Engineer: An arginine on a loop of our target, a LuxR family transcriptional regulator from a Betaproteobacteria bacterium, meets both chains of an antibody Fv.

The target is: MLRRRPQPEAHRRSRRASETETLNAFAATRGLTPAEMGVLTLLLDGKTPKEIAATRGVAISTVRTQLKRLFAKTGTRRQADLVRWALGGS

The starting Fv is: VH: QVQLLESGGKLVKPGGSLRLSCAASGFTDDDGAMIWIRQAPGKGLEWISYIYLVNDKAIYADSLMGRFTISRDNAKNSLYLQMNSLRTEDTAVYYCARERPVYDDDDKIVYVIDHWGQGTLVTVSS VL: DIVMTQSPLSLPVTPGEPASISCRSSQSLLDSNGYNNLEWYLQKPGQSPQLLIYLASNRASGVPDRFSGSGSGTDFTLKISRVEAEDAGVYYCMQNFQIPLTFGGGTKVEIK

This is the structural model for those sequences.
């Protein structure tokens, strides 16, 4: 298991209606399920996978499954790539 | 334990086709990816293609677009590389490799290429 | 594409002495989670590459503690505190930050 140092805030914690519409459009073109979209939205809010599991009331293994499917559907390999992709860096 | 064994490398003429195989064992989950990487004789390493285990979505190096296709057979736990329109510059040892997830204390995920096969030699020559 | 540049290209080393290998990337490998997405591999003569270091500084399982990785952003270093005969081979860095995955040109470590 990796050990990491505390990190600075990684990205914006808020979304505007225009950003939400753009994200929904990209998500639809990639075939994200509502559950996968929920995970992506919480990642954009700066939540860790551990926090996402707690917030959604699911096992961490469920979040891990949703993340690997998100990566494959978006062509990304990292949480940081997902954030860049969602914010228009794709 | 993870084991990867490539096969199918041989001598082919330019313009020819060849399919490489990679027999995989020692893992059953669908997280991470499998990868083809090649090494021309006396040269460095070059990434070729990447396939996600969860849904078999494939990504290719741009320089090889349209000539190579990666695929999997889950029933045989095998990875394939179909190579078409072969050129002399495709001469290399071809490795398959496995990329797996590693989690930190917050379950943030990174992927690491931690297992490689022994390679199979493809020679493209008249 | 991220270009990875290694130096030196060749490194003759006396057994028991330290060795240091440099890797520089054309853009930062430091992600927003604070991880440097760089791996080091050793390819011994006649063998396939084997993982030594991931995330710039984490030793892979079974790798001796004489190997250490350091650096951040664009500049990375692999150090071998006391080189042994079995450490001979070509060392590669690789960025695992984005597709396409790209490797350094290699550093050949020779035991004198």
């Amino acid at each position: 298991m990796l050990r990491r140092r505390p990190q600075p805030e990684a990205h914006r914690r808020s979304r505007r209606a225009s950003e939400t519409e753009t994200l929904n459009a990209f998500a639809a073109t990639r075939g994200l399920t509502p559950a996968e979209m929920g995970v992506l939205t919480l990642l954009l809010d700066g939540k860790t996978p551990k926090e996402i599991a707690a917030t959604r009331g699911v096992a961490i293994s469920t979040v891990r499954t949703q993340l690997k499917r998100l990566f494959a559907k978006t062509g990304t390999r990292r949480q940081a790539d997902l954030v860049r992709w969602a914010l228009g860096g794709s | 334990q993870v084991q990867l064994l490539e096969s199918g490398g041989k001598l082919v003429k330019p313009g020819g086709s060849l399919r490489l195989s990679c027999a995989a064992s020692g893992f059953t989950d669908d997280d991470g990816a499998m990868i083809w990487i090649r090494q021309a004789p006396g040269k460095g390493l070059e990434w070729i293609s990447y396939i996600y285990l969860v849904n078999d979505k494939a990504i290719y190096a741009d320089s090889l677009m349209g000539r190579f296709t990666i695929s999997r057979d889950n029933a045989k736990n095998s990875l394939y590389l179909q190579m078409n329109s072969l050129r002399t510059e495709d001469t290399a040892v071809y490795y398959c490799a496995r990329e797996r997830p590693v989690y930190d204390d917050d379950d943030k995920i990174v992927y690491v290429i931690d297992h490689w096969g022994q390679g199979t030699l493809v020679t493209v020559s008249s | 594409d991220i270009v990875m540049t290694q130096s030196p290209l060749s490194l003759p080393v006396t057994p028991g002495e330290p060795a240091s290998i440099s890797c520089r990337s054309s853009q930062s490998l430091l992600d927003s989670n604070g991880y440097n997405n760089l791996e080091w591999y050793l390819q011994k003569p006649g063998q396939s590459p084997q993982l030594l270091i991931y995330l710039a500084s984490n030793r892979a399982s079974g790798v001796p503690d004489r190997f250490s990785g350091s650096g951040s952003g664009t500049d990375f270093t692999l150090k071998i505190s006391r080189v042994e005969a079995e450490d001979a081979g070509v060392y590669y860095c690789m960025q695992n930050f984005q597709i396409p995955l790209t490797f350094g040109g290699g550093t050949k470590v020779e035991i004198k």

Analyst: Every structure and binding outcome here is computed, not measured. That arginine is Arg77. Numbering runs sequentially along each chain, and contact partners without a chain label belong to the target.

Engineer: Does heavy-chain D107E with light-chain I99E push affinity up or down? The aspartate touches Ile60 and pairs with Arg64; the isoleucine rests against Arg77.

Analyst: Down, by prediction. Heavy-chain Glu107 keeps both partners and adds Pro49 and Lys50, but light-chain Glu99 only grazes Arg77, and heavy-chain Tyr52 loses packing. Those losses may outweigh the gains.

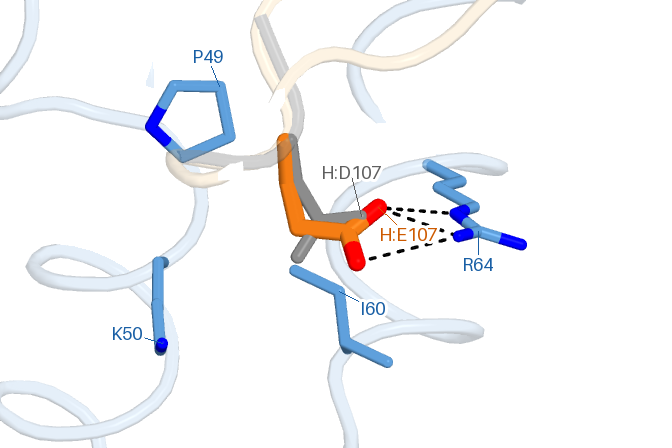
Heavy-chain D107E near Ile60 and Arg64, with the old side chain gray, the new orange and target residues blue. Only one of the repeated predictions is pictured each time, with dashes for its possible hydrogen bonds; some don't hold up in repeat predictions, and the text doesn't count them.

Engineer: Could heavy-chain Y103N/I109P/Y111W boost binding? The first position contacts Leu2 and Arg64, the second Phe71, the third Phe71 and Arg77.

Analyst: No, predicted binding falls sharply. No reliable pose emerges, so contacts cannot explain why.

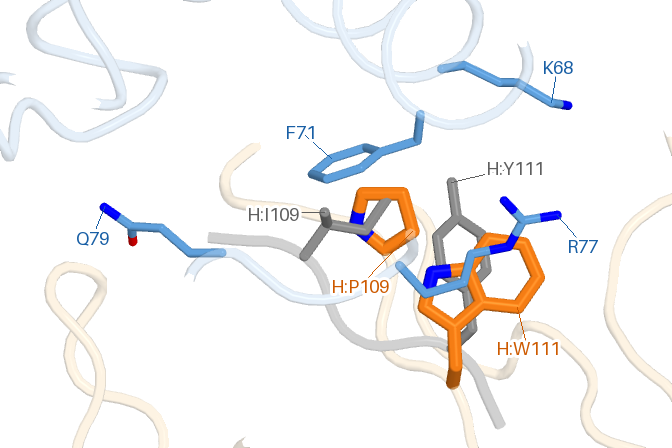
Heavy-chain I109P/Y111W near Phe71 and Arg77.

Engineer: Is heavy-chain E99D with light-chain N33D a better binder? The glutamate pairs with Arg77; the asparagine skims Arg4, Gln79 and Ala80.

Analyst: Yes, it is predicted better and becomes the parent, the base for further edits. Heavy-chain Asp99 keeps the Arg77 salt bridge, and light-chain Asp33 adds one to Arg78. Matching these neighbouring positive charges plausibly helps, though neither edit is isolated.

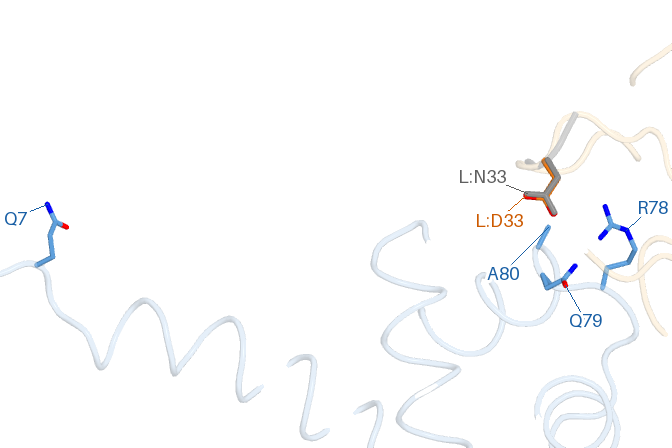
Light-chain N33D near Arg78, Gln79 and Ala80.

Engineer: If built, would heavy-chain Y52A with light-chain Y35F beat the parent? The first tyrosine covers Phe71 and Ala72 and hydrogen-bonds to target backbone; the second touches Arg78.

Analyst: It is expected to fall short. Alanine hardly reaches Ala72, and phenylalanine finds no steady partner. Losing the ring at one position or the hydroxyl at either could matter.

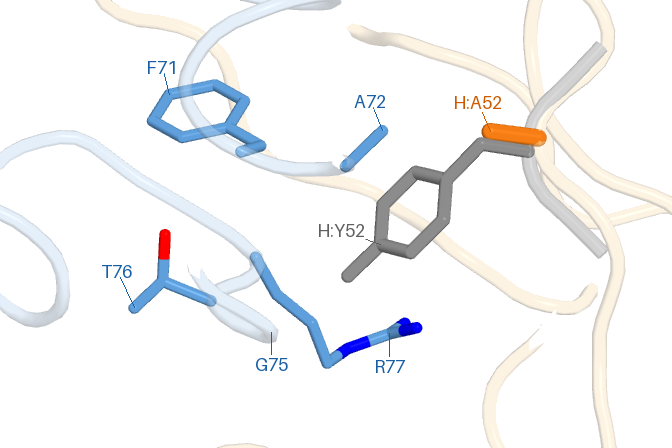
Heavy-chain Y52A near Phe71, Ala72 and Thr76.

Engineer: Which way does heavy-chain D105E with light-chain D33F move affinity? The first aspartate makes a backbone hydrogen bond with Lys50; the second pairs with Arg78.

Analyst: Down, as modelled. Glutamate only brushes Lys50, and phenylalanine lies against Gln79, apparently a poor trade for two polar links.

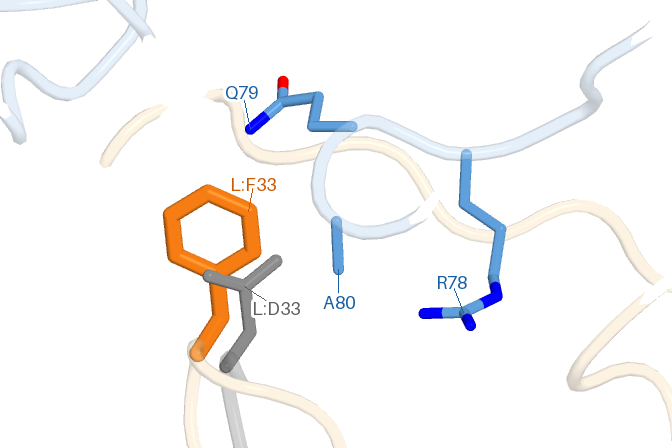
Light-chain D33F near Arg78 and Gln79.

Engineer: Could heavy-chain Y50W/K108L with light-chain Y35W strengthen binding? Heavy-chain Tyr50 hydrogen-bonds to Arg77, the lysine touches Pro49 and Gln79, and light-chain Tyr35 meets Arg78.

Analyst: No, the prediction is far worse, without a dependable pose. The tryptophans may crowd the arginine loop.

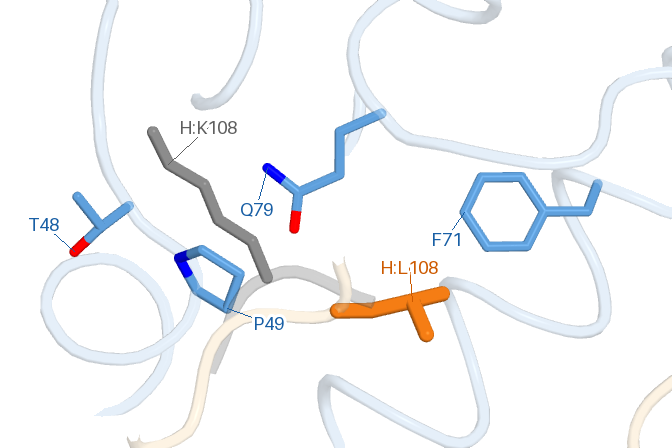
Heavy-chain K108L near Pro49 and Gln79.

Engineer: Is the heavy-chain Y52T/I109W/V110D mutant better? The tyrosine covers Phe71 and Ala72, the isoleucine nestles against Leu67, Lys68 and Phe71, and the valine grazes Arg78.

Analyst: No, it is predicted much poorer and cannot be placed reliably. Reshaping two partners of Phe71 may spoil the fit against that helix.

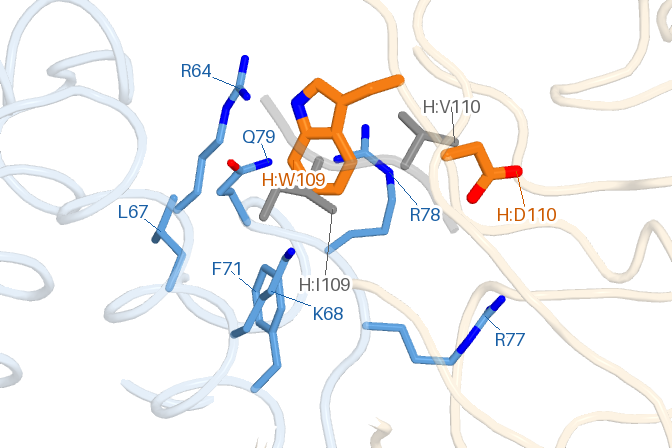
Heavy-chain I109W/V110D near Phe71 and Arg78, laid onto the parent's pose.

Engineer: Would heavy-chain V110P with light-chain I99D outdo the parent? The valine scarcely meets Arg78; the isoleucine leans on Arg77.

Analyst: It should fall far short, going by the prediction, and its pose is uncertain. Proline may distort the binder's loop. Both mutants with an acid at light-chain 99 lose, hinting that packing matters there, though each carries another edit.

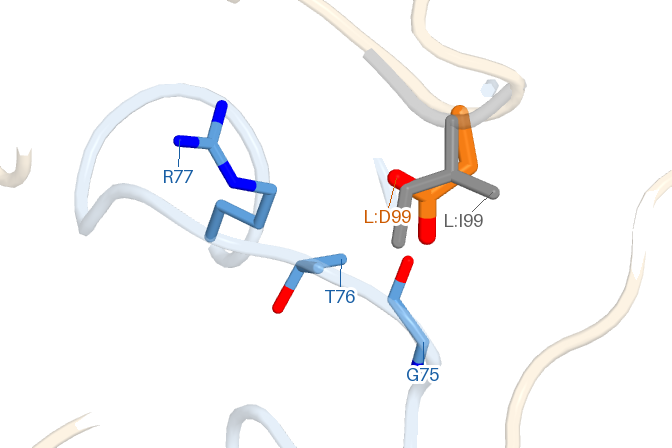
Light-chain I99D near Arg77, laid onto the parent's pose.

Engineer: Does heavy-chain D106N with light-chain D31Y raise or lower affinity? The first aspartate touches Thr48 and bonds backbone to backbone with Lys50; the second pairs with Arg78 and touches Ala80.

Analyst: It lowers predicted affinity. Asparagine keeps both contacts, while tyrosine rests on Ala80 and Val83. The missing Arg78 salt bridge is a likely cost.

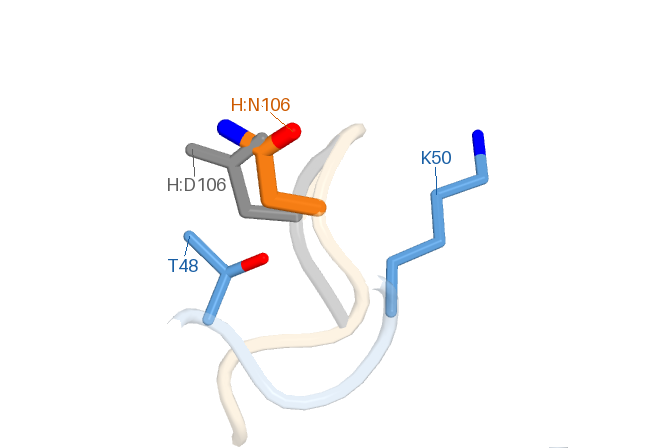
Heavy-chain D106N near Thr48 and Lys50.

Engineer: Could heavy-chain D105Q/D106S with light-chain S32V improve binding? Both aspartates hold Lys50 through backbone hydrogen bonds; the light-chain serine skims Ala80.

Analyst: No, computed binding weakens. Heavy-chain Ser106 keeps its bond, glutamine loses its own, and valine settles against Ala80. Three contacts with Arg78 disappear, including the salt bridge from light-chain Asp33, which may explain the decline.

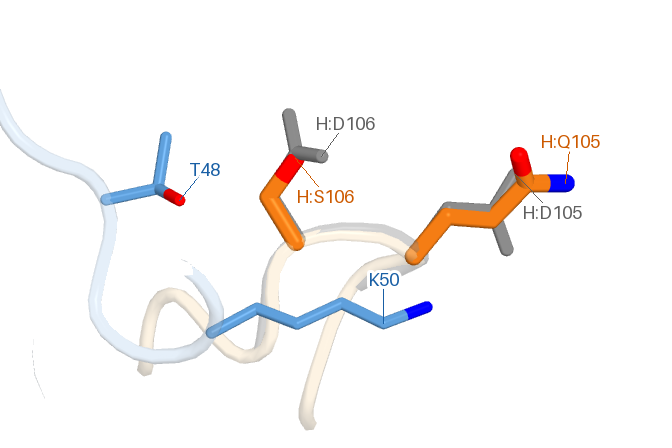
Heavy-chain D105Q/D106S near Thr48 and Lys50.

Engineer: Does heavy-chain K57Y/D99T/D106P make a better binder? In order, the old residues contact Ala72, Arg77, and Thr48 with Lys50.

Analyst: No, a poorer one, as modelled. Tyrosine meets Gly75 and proline's backbone bonds to Arg64, but threonine has no stable partner. Arg77 loses that salt bridge and its hydrogen bond with heavy-chain Tyr50, probably contributing.

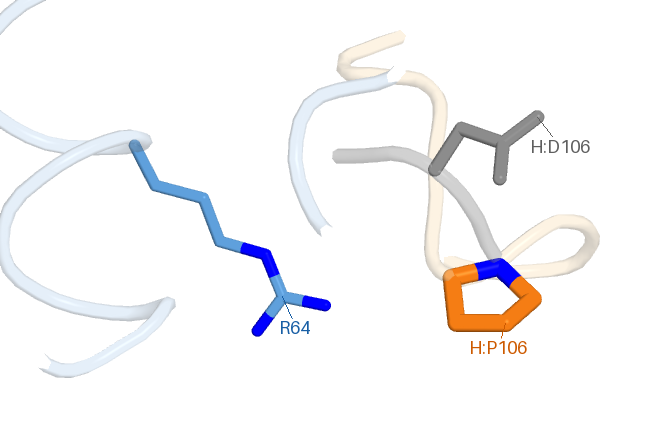
Heavy-chain D106P near Arg64, with the parent laid onto the new pose.

Engineer: If made, would heavy-chain D107E/I109L/I113V win? The aspartate pairs with Arg64; the first isoleucine contacts Leu67, Lys68 and Phe71, the second nothing steadily.

Analyst: It is predicted to lose. Glutamate retains Arg64 and valine brushes Arg77, but leucine keeps only Phe71. Isoleucine's branching may suit this patch better, although D107E also appears in an earlier losing mutant.

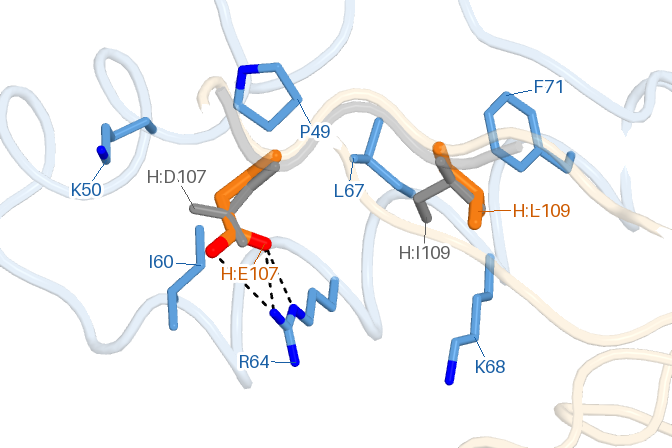
Heavy-chain D107E/I109L near Arg64, Leu67 and Phe71.

Engineer: Is affinity up or down with heavy-chain D31Y/Y103W/I109R? The aspartate grazes Lys68, the tyrosine hydrogen-bonds to it, and the isoleucine occupies the Phe71 patch.

Analyst: Far down in the prediction, with no trustworthy pose. Arginine could be unwelcome on a nonpolar patch bordered by positive charges.

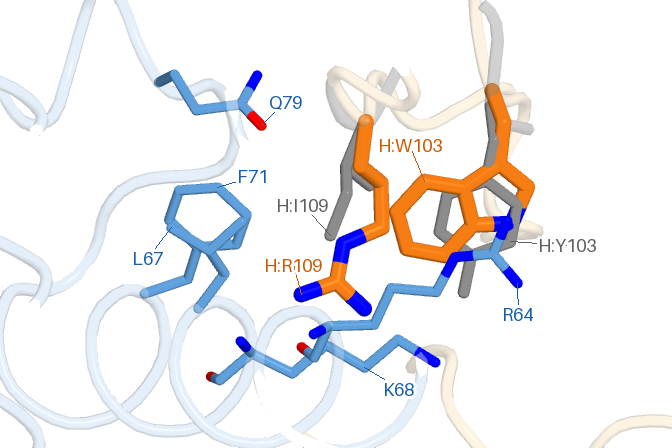
Heavy-chain Y103W/I109R near Arg64, Lys68 and Phe71, laid onto the parent's pose.

Engineer: Could heavy-chain N55Q/D99T/I109T tighten binding? The asparagine skims Ala72 and Lys73; the others hold Arg77 and the Phe71 patch.

Analyst: No, modelled binding drops steeply, and the pose changes. Glutamine reaches Gly38 and Leu42, while neither threonine makes firm contact. Removing two anchors together may release the original arrangement.

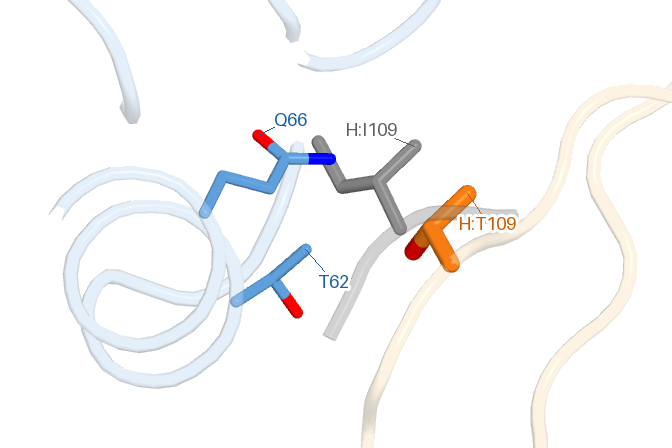
Heavy-chain I109T near Thr62 and Gln66, with the parent laid onto the new pose.

Engineer: Is heavy-chain K57L/D99Y better than the parent? The lysine touches Ala72; the aspartate pairs with Arg77.

Analyst: No, it is predicted far poorer, with its placement unresolved. A bulky neutral ring cannot supply that salt bridge, a plausible cause.

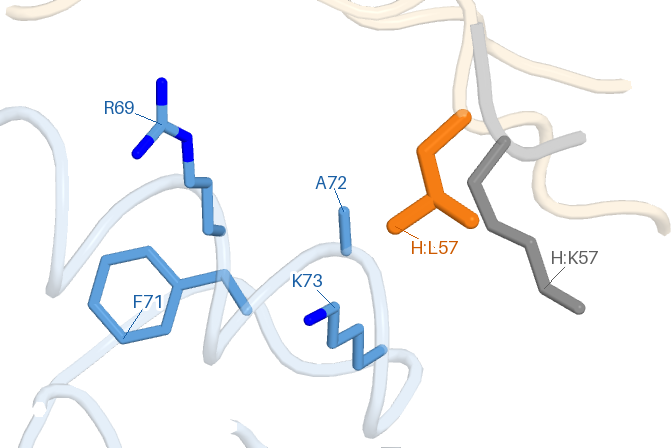
Heavy-chain K57L near Ala72 and Lys73, laid onto the parent's pose.

Engineer: Would heavy-chain V54I with light-chain N37Y/F97L beat the parent? The valine lies against Lys68 and Arg69, the asparagine hydrogen-bonds to Arg78, and the phenylalanine touches Arg84.

Analyst: Yes, by prediction, and it becomes the parent. Isoleucine keeps valine's partners. Tyrosine and leucine both press against Arg78, leucine adding a backbone hydrogen bond, and light-chain Asp31 gains a salt bridge to Arg84. Arginine offers packing surface as well as charge, so enclosing it may help.

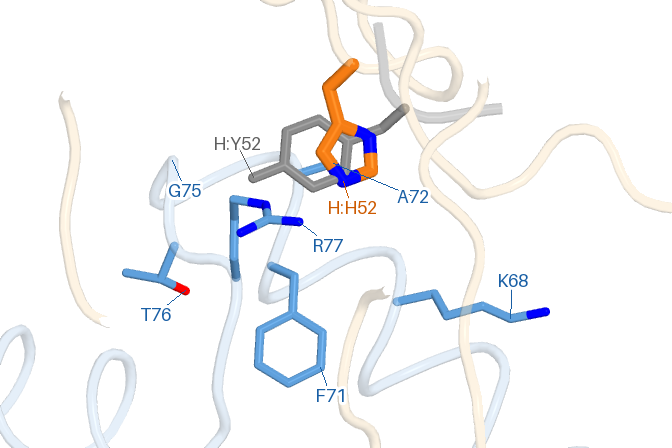
Heavy-chain Y52H near Phe71, Ala72 and Thr76.

Engineer: Does heavy-chain K108Y/V110I push affinity up or down?

Analyst: One mutant belongs before the V54I combination and is compared with the parent preceding it.

Engineer: That is heavy-chain Y52H/Y111F with light-chain L101M. Both tyrosines touch Phe71, and the second joins the leucine against Arg77. Would it beat that earlier parent?

Analyst: It is predicted to fall far short, without a credible pose. Perhaps this surface tolerates little reshaping. The V54I combination is the one carried forward.

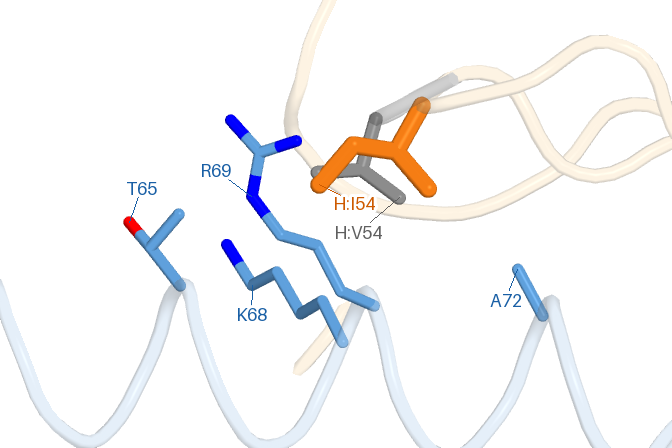
Heavy-chain V54I near Lys68 and Arg69.

Engineer: And heavy-chain K108Y/V110I? The lysine touches Gln79; the valine has no lasting contact.

Analyst: Predicted affinity goes up. Tyrosine hydrogen-bonds to Arg4 and lies against it, Thr48, Pro49 and Gln79, while isoleucine only grazes Leu2. A neutral ring probably suits Arg4 better than another positive charge, though the edits are not separated.

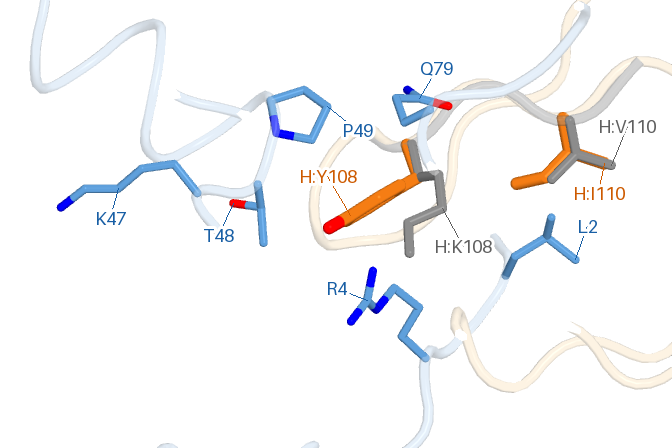
Heavy-chain K108Y/V110I near Leu2, Arg4 and Gln79, with the previous binder laid onto the new pose.

Engineer: Which design is best overall?

Analyst: This last mutant, predicted to bind far better than the start. It carries heavy-chain V54I/E99D/K108Y/V110I and light-chain N33D/N37Y/F97L: VH: QVQLLESGGKLVKPGGSLRLSCAASGFTDDDGAMIWIRQAPGKGLEWISYIYLINDKAIYADSLMGRFTISRDNAKNSLYLQMNSLRTEDTAVYYCARDRPVYDDDDYIIYVIDHWGQGTLVTVSS VL: DIVMTQSPLSLPVTPGEPASISCRSSQSLLDSDGYNYLEWYLQKPGQSPQLLIYLASNRASGVPDRFSGSGSGTDFTLKISRVEAEDAGVYYCMQNLQIPLTFGGGTKVEIK

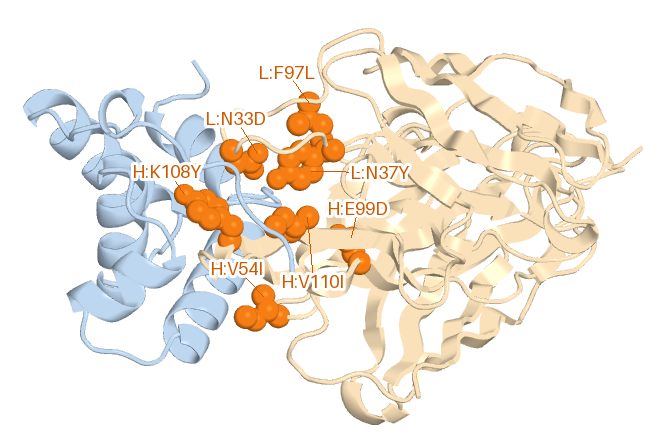
The final complex, with the target pale blue, the binder pale orange and changed side chains as orange spheres.

Engineer: What does this target want from a binder?

Analyst: The predictions favor acids and packing around its basic residues. Arg77 takes heavy-chain Asp99, Tyr50 and Tyr111 plus light-chain Ile99. Arg78 takes light-chain Asp31, Tyr37 and Leu97, and Arg64 pairs with heavy-chain Asp107. The Phe71 patch suits aromatic heavy-chain Tyr52 and branched, nonpolar heavy-chain Ile109, while Arg4 suits heavy-chain Tyr108. With the caution that every mutant combines edits, they disfavor removing the acids facing Arg77 and Arg78, replacing heavy-chain Tyr52 or Ile109, and putting proline into the long heavy-chain loop.